A proline with its ring exposed on a short helix is the most distinctive residue of this site on a YciI family protein from Nocardia. On one side lies a helix bearing methionine and phenylalanine, and on the other a loop with a second proline. The binder is a helical miniprotein of 84 residues. All structures here are computed, and each outcome is a calculated assessment of the interface rather than a measurement.

Target sequence: MAYFVLKFVPHRPDFPADLSAAESSVMNEHFAYWQKCLQDRIAVVYGPVGDPGGVWGLAVVEVGTLADAHALRDRDPVVVGDLGVTEVYPMLNALVR

Starting binder: SREERYQAEYRRILRAAMAHIKEYLLHPRTIDLEKSRRGIEEALRDIEHALENNPSLSFAQAQYLLSQYNYLQIILREIRRRLQ

A model of the two together, with the target as the first chain:
């Protein structure tokens, strides 16, 4: 098992203030998706990050392979719905609670 | 419409919260602490009111308001310490 960072970067700089109704529905599915990942202990932590350059989403996951991390990314409703781009990075070392 | 006004309230409140956070993080040494404290206190009240009274908020929108609320509280605590 290894740890990976998934960084969701929205397409628009005014996100999430400028969410449409359709995009808001996708974001509801996205939060539910990551709540399930937390419940299943796949995700270690999930949440939006208050970066002054713009809000982005952080997930840290524990999975077996990089391919598993890519699969988690590809199933995320924000990726399916094209609200932004999710980058995947292996953690080179991880200290966890 | 009423829906449009509630959504405009969400956008205004969230943008204001994000702007206060951005200003503090980018300019922490030169920021007007008293002005920032007052603006942040107002933003916190506005978020509380919207979470209680804005029926148009989606789950996601409410989560984003709560996230900004929590960050503003962290910044406000720091500003208050610096003003002592």
């Amino acid at each position: 098992m290894a740890y990976f960072v998934l960084k969701f970067v929205p397409h628009r700089p005014d996100f999430p203030a400028d969410l449409s109704a359709a995009e808001s529905s996708v974001m509801n599915e996205h939060f539910a998706y990551w709540q399930k990942c937390l419940q299943d202990r796949i995700a270690v932590v999930y949440g939006p990050v208050g970066d002054p350059g713009g809000v982005w989403g952080l997930a840290v996951v524990e999975v077996g392979t990089l391919a598993d991390a890519h699969a988690l990314r590809d199933r995320d409703p924000v990726v399916v719905g094209d609200l932004g781009v999710t980058e995947v990075y292996p953690m080179l070392n991880a200290l966890v609670r | 419409s009423r829906e449009e006004r509630y959504q405009a309230e969400y956008r205004r409140i969230l943008r204001a919260a994000m702007a206060h956070i951005k200003e503090y993080l980018l300019h922490p040494r030169t920021i007007d602490l008293e002005k920032s404290r007052r603006g942040i206190e107002e933003a916190l009240r506005d978020i509380e009111h919207a979470l209680e009274n804005n029926p148009s908020l989606s789950f996601a929108q409410a989560q984003y308001l709560l996230s900004q609320y929590n960050y503003l509280q962290i910044i406000l605590r720091e500003i208050r310490r610096r003003l002592q």

The binder's first helix runs from the target's Asp14, Pro16 and Ala17 to its Pro52 loop, while the third helix covers the target's Met27 and Phe31. Each trial mutates the template, meaning the best binder so far, and is compared with it.

Trial 1 combines Lys22Trp and Leu26Phe in the first helix with Tyr71Asn in the third, and is predicted to be neutral. Where lysine touched the target's Pro52, tryptophan covers Gly50 through Pro52 and hydrogen bonds to the Gly50 backbone. Phe26 takes over leucine's contact with Pro52. However, Asn71 gives up the target's Gly50, and the binder's Met18 and Leu25 lose their proline contacts. Gains and losses may cancel, and the template stays.

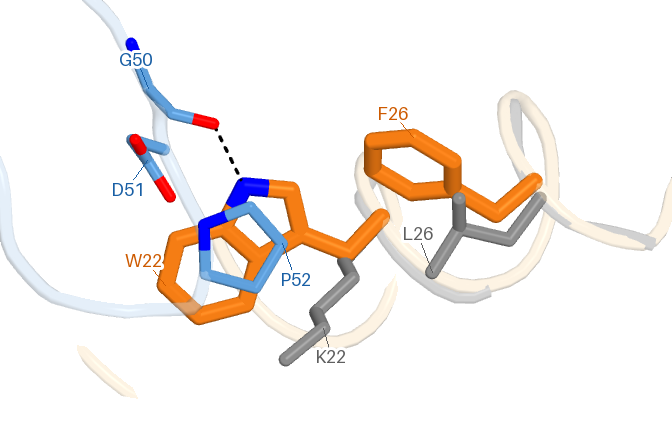
Lys22Trp and Leu26Phe by target Gly50, Asp51 and Pro52, with the old binder laid onto the new pose, old side chains gray, new ones orange and target residues blue. In every panel, a dashed line is a polar contact in that particular model; a bond that most other predictions lack is treated as absent in the text.

Trial 2 brings Arg15Phe, Leu25Ala and Tyr64Leu, which the calculation disfavors. No reliable bound arrangement emerges. Phenylalanine cannot reproduce arginine's salt bridge to the target's Asp14, alanine has less reach toward Pro52, and leucine replaces a ring that lay against Pro16, Met27, Phe31 and Pro48. Any of these could matter.

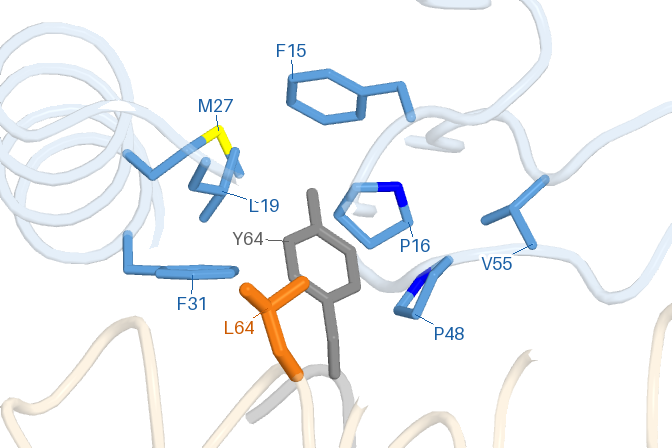
Tyr64Leu among target residues including Pro16, Met27, Phe31 and Pro48.

Trial 3 tests Tyr64Leu alone, and it is predicted to be deleterious. This one mutation suffices to make the binder's placement uncertain. Leucine is hydrophobic, but it probably lacks the length and flat face needed to span the target's nonpolar patch from Pro16 to Phe31.

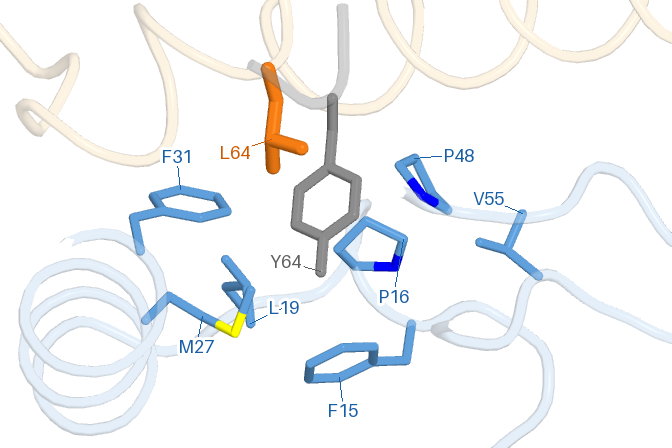
Tyr64Leu with target Pro16, Met27, Phe31 and their neighbors.

Trial 4 makes Leu25Ile, with a neutral predicted effect. Both isomers rest on the target's Pro52, so this contact seems indifferent to where the side chain branches. The template keeps leucine.

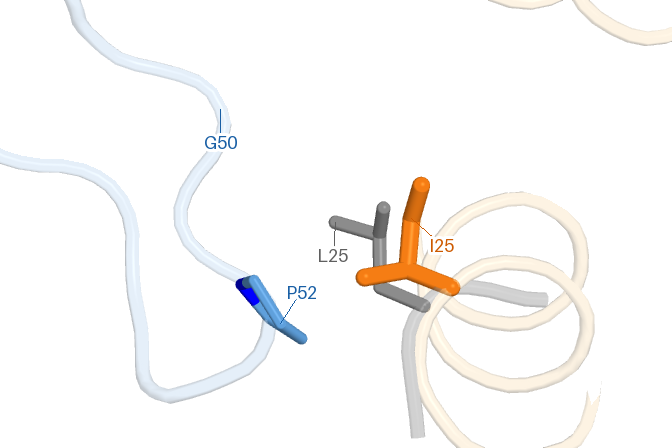
Leu25Ile beside target Gly50 and Pro52.

In trial 5, Met18Glu, Phe59Tyr and Gln61Asp are together disfavored by the calculation. The complex cannot be modelled with confidence. Met18 lay against the target's Pro16, Phe59 against Phe31, and Gln61 only grazed Leu19 and Ser24. Acids shed their water reluctantly and may suit these surroundings poorly, but no single mutation can be blamed.

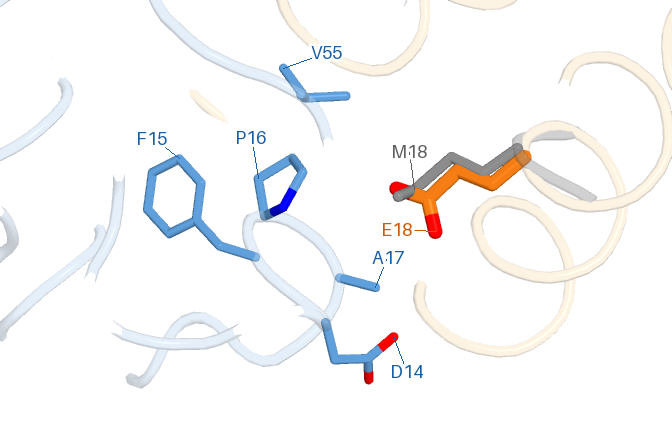
Met18Glu near target Pro16, Ala17 and Val55, with the variant laid onto the earlier design's pose.

Trial 6 introduces Leu14Ala in the first helix and is strongly favored by the calculation. Leucine touched the target's Pro16 and Ala17, whereas alanine touches only Ala17. The binder's Met18 moves from Pro16 to Gly50 and Val55, its Tyr64 trades Phe31 for Val55, and its Arg11 slips away from Ala17. A plausible reading is that the branched leucine crowded the interface, and removing it lets the helices settle differently. This design becomes the template.

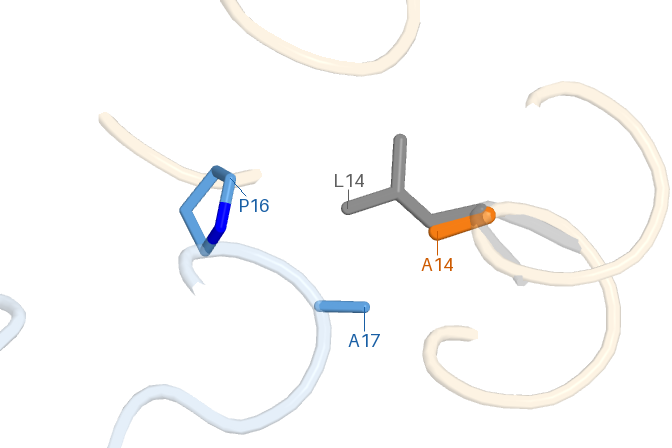
Leu14Ala facing target Pro16 and Ala17.

Trial 7 joins Arg11Ile, Ala14Leu and Ser67Ile, a set predicted to be strongly deleterious. The model finds no dependable docking. Arg11 only brushed the target's Ala17, and Ser67 had no lasting partner. Restoring leucine opposite Ala17 reverses the previous gain and is the natural suspect, although the bulky isoleucines may contribute.

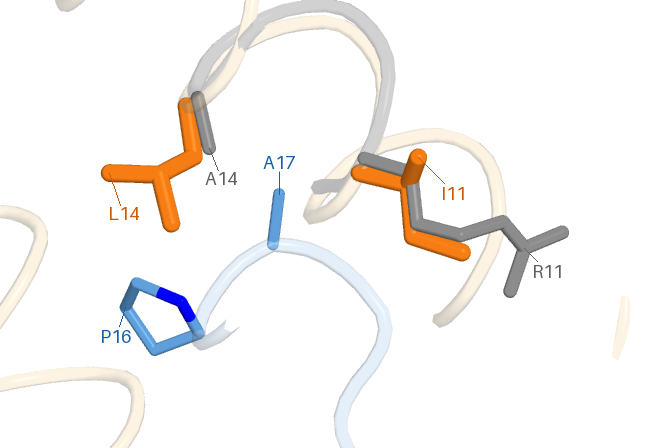
Ala14Leu and Arg11Ile near target Pro16 and Ala17.

Trial 8 consists of Ala14Leu, Arg15Lys and Tyr64Gln, and the calculation strongly disfavors it. The binder's position is again unresolved. Lysine preserves the charge facing the target's Asp14, but leucine is back, and polar glutamine replaces the ring that covered Pro16, Ala17 and Val55. Given those changes, we learn little about lysine itself.

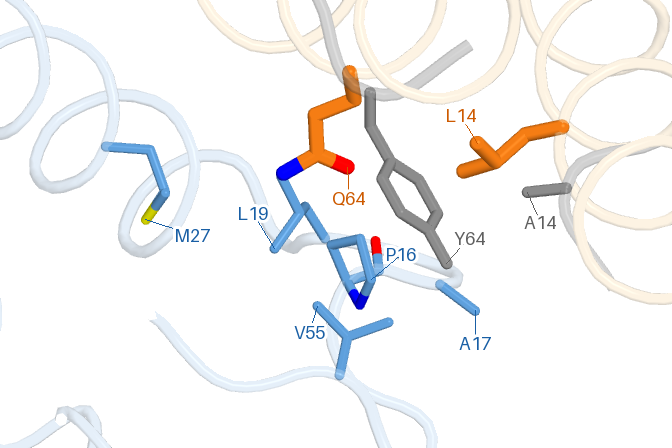
Tyr64Gln and Ala14Leu near target Pro16, Ala17 and Val55.

Trial 9 applies Lys22Arg, Gln63Met and Tyr64Phe, which are predicted to be beneficial. Arginine keeps lysine's contact with the target's Pro52 and adds a hydrogen bond to its backbone. Methionine offers Phe31 a less polar partner than glutamine did. Phe64 retains Pro16, Ala17 and Val55, suggesting that tyrosine's hydroxyl is dispensable. The binder's Met18 loses Gly50. The mutations share the credit, and all enter the template.

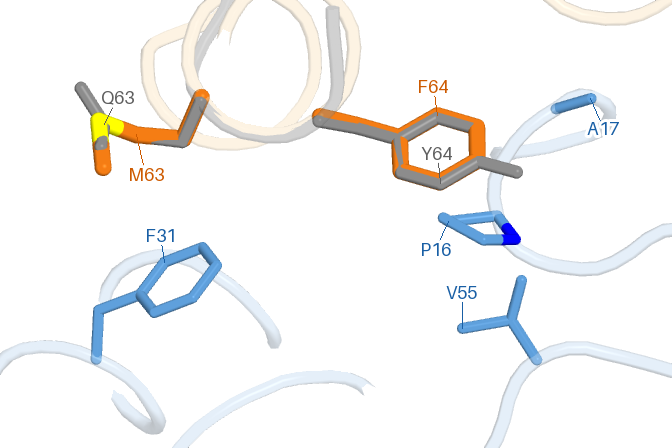
Tyr64Phe and Gln63Met with target Pro16, Ala17, Phe31 and Val55.

Trial 10 makes Arg11Trp, and the calculation disfavors it. Arginine scarcely reached the target's Ala17, while tryptophan lies on Asp18 and hydrogen bonds to the Leu19 backbone. Yet the binder's Arg15 loses its salt bridge to the target's Asp14. The new contacts apparently fail to repay that loss.

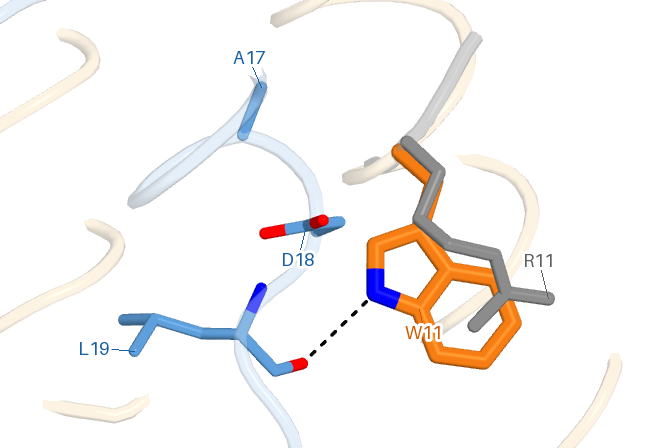
Arg11Trp beside target Ala17, Asp18 and Leu19.

For trial 11, Met18Trp, Pro28Lys and Gln61Leu are predicted to be deleterious as a group. Trp18 extends methionine's contact with the target's Val55 to Gly50 and Asp51, and the binder's Arg11 gains Ala17 and Asp18. Binder loop position 28 stays out of the interface. Leu61 drifts from the target's Leu19 and Ser24 toward Pro16 and Ala17, touching them only lightly. Meanwhile the binder's Tyr10 loses Ala17 and its hydrogen bond to the Pro16 backbone, and its Ser58 loses the bond to Ser24. Those polar anchors may outweigh the added packing.

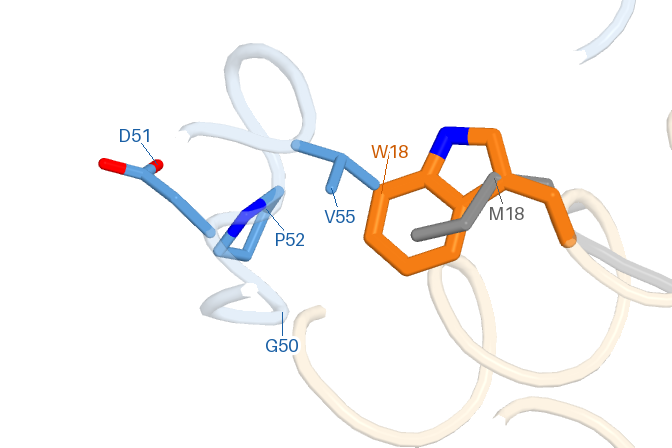
Met18Trp against target Gly50, Asp51, Pro52 and Val55.

Trial 12 tests Gln61Ile in the third helix, with a strongly deleterious predicted effect. Isoleucine, like glutamine, just skims the target's Ser24, and the binder's Phe64 loses Ala17. These small shifts do not explain so large a penalty. They do cast suspicion on Gln61Leu in the preceding trial.

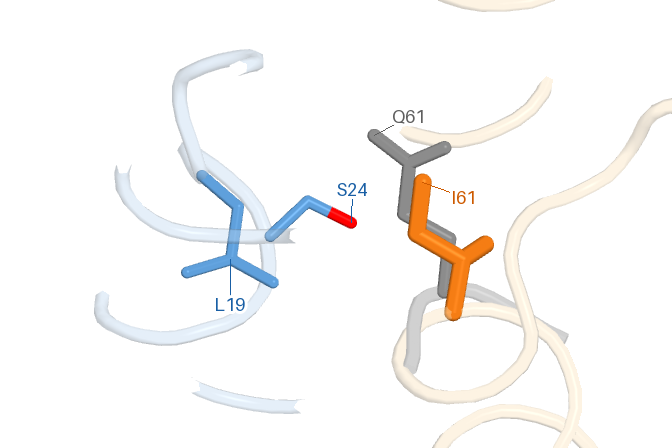
Gln61Ile near target Leu19 and Ser24.

Trial 13 groups Met18Arg, Asn54Phe and Ile74Thr, and is strongly disfavored by the calculation. Arg18 exchanges methionine's packing on the target's Val55 for a hydrogen bond to the Pro52 backbone, and the binder's Arg15 lies closer against Asp14. Binder positions 54 and 74 have no persistent target contact before or after. Losing nonpolar cover on Val55 is a plausible cost, though the other mutations could affect the binder's own fold.

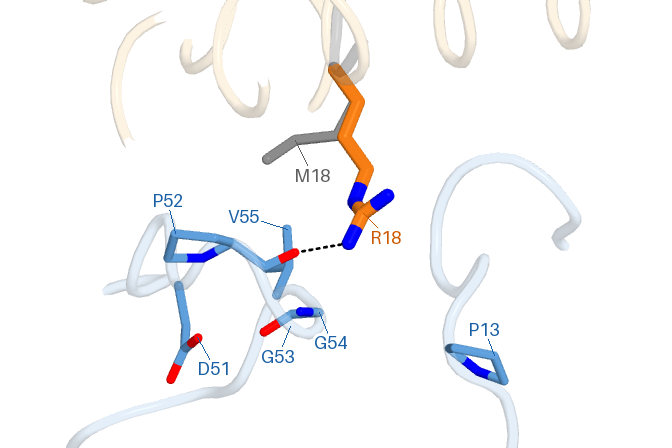
Met18Arg by the target loop running from Asp51 to Val55.

In trial 14, Arg15His, Met18Phe and Arg22Ile are predicted to be strongly deleterious. No trustworthy complex is obtained. Histidine is short and mostly uncharged, a poor substitute in the salt bridge to the target's Asp14, and isoleucine's side chain cannot hydrogen bond to the Pro52 backbone. Whether phenylalanine suits Val55 remains hidden by these changes.

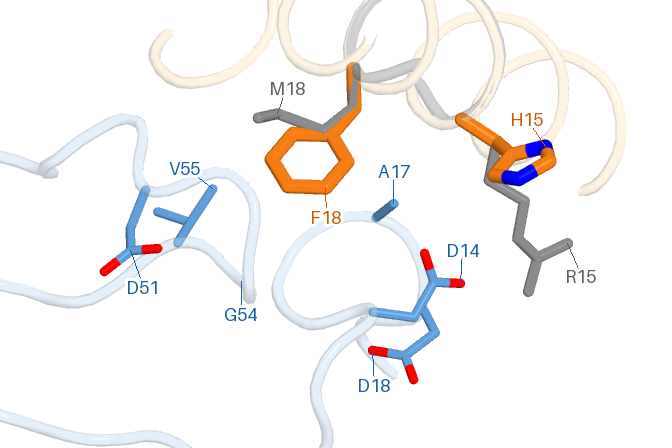
Met18Phe and Arg15His near target Asp14, Asp51 and Val55, with the variant laid onto the earlier design's pose.

Trial 15 carries Ala14Glu, Arg22Gln and Gln61Glu, and the calculation strongly disfavors them. The binding mode becomes uncertain. Glu14 would put a charge against the target's Ala17, Gln22 shortens the reach to Pro52, and Glu61 alters an already sensitive position. The shift toward negative charge may also be unwelcome near the target's Asp14, Asp18 and Asp51.

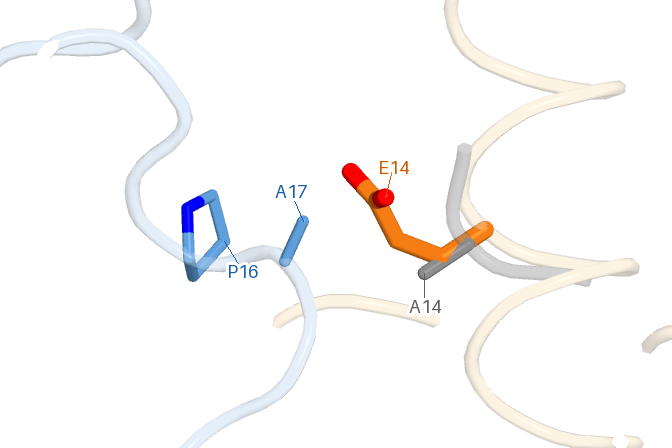
Ala14Glu facing target Pro16 and Ala17.

Trial 16 combines Ala14Met, Met18Trp and Ser67Ala, and is favored by the calculation. Met14 reaches the target's Pro16 as well as Ala17, and its flexible, unbranched chain may fit where leucine's did not. Trp18 spreads beyond Val55 onto Gly50, Asp51 and Pro52. Ala67 gives up serine's faint touch on Pro48. The binder's Phe59 gains the target's Asn28, and its Phe64 exchanges Ala17 and Val55 for Phe15 and Leu19. Unlike in trial 11, tryptophan arrives with Gln61 in place and the Tyr10 and Ser58 hydrogen bonds intact, so its value seems to depend on its company. All three mutations are kept.

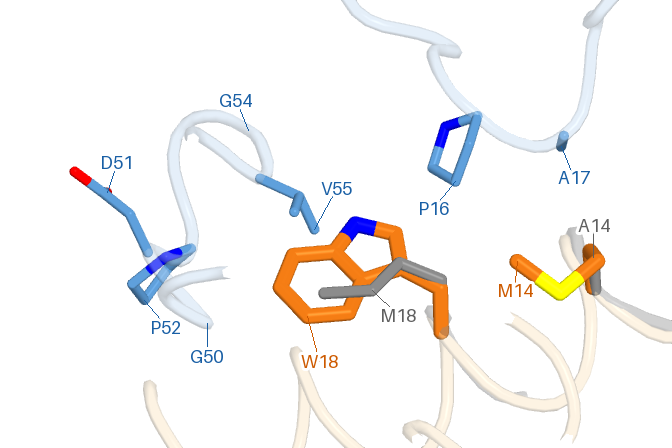
Met18Trp and Ala14Met with target Pro16, Ala17, Gly50, Asp51, Pro52 and Val55.

This template is the best design overall, strongly favored over the start and with a confidently predicted interface. It differs from the start by Leu14Met, Met18Trp, Lys22Arg, Gln63Met, Tyr64Phe and Ser67Ala.

Final binder: SREERYQAEYRRIMRAAWAHIREYLLHPRTIDLEKSRRGIEEALRDIEHALENNPSLSFAQAMFLLAQYNYLQIILREIRRRLQ

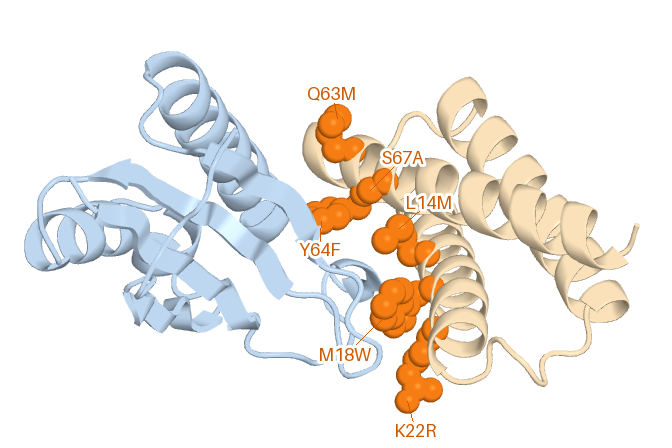
The whole final complex, with the target pale blue, the binder pale orange and side chains that differ from the start as orange spheres.

The predictions favor a nonpolar center held by polar anchors. Binder position 64 needs an aromatic ring over the target's Pro16, Met27 and Phe31, supported by Phe59, Ala60 and Met63. Position 14 suits alanine or, in the final combination, methionine. The target's Pro52 loop is best met by methionine or tryptophan at binder position 18, arginine at 22 and hydrophobic residues at 25 and 26. Around these, the favored designs keep binder Arg15 paired with target Asp14, Tyr10 bonded to the Pro16 backbone, and Ser58 bonded to Ser24.

The calculations argue against leucine at binder positions 14 and 64, tryptophan at 11, and replacing Gln61, particularly with isoleucine. Charged residues at 14 or 18 also look unpromising, although they appear only in combinations. Extra contacts are a poor bargain in these models when they displace the polar anchors.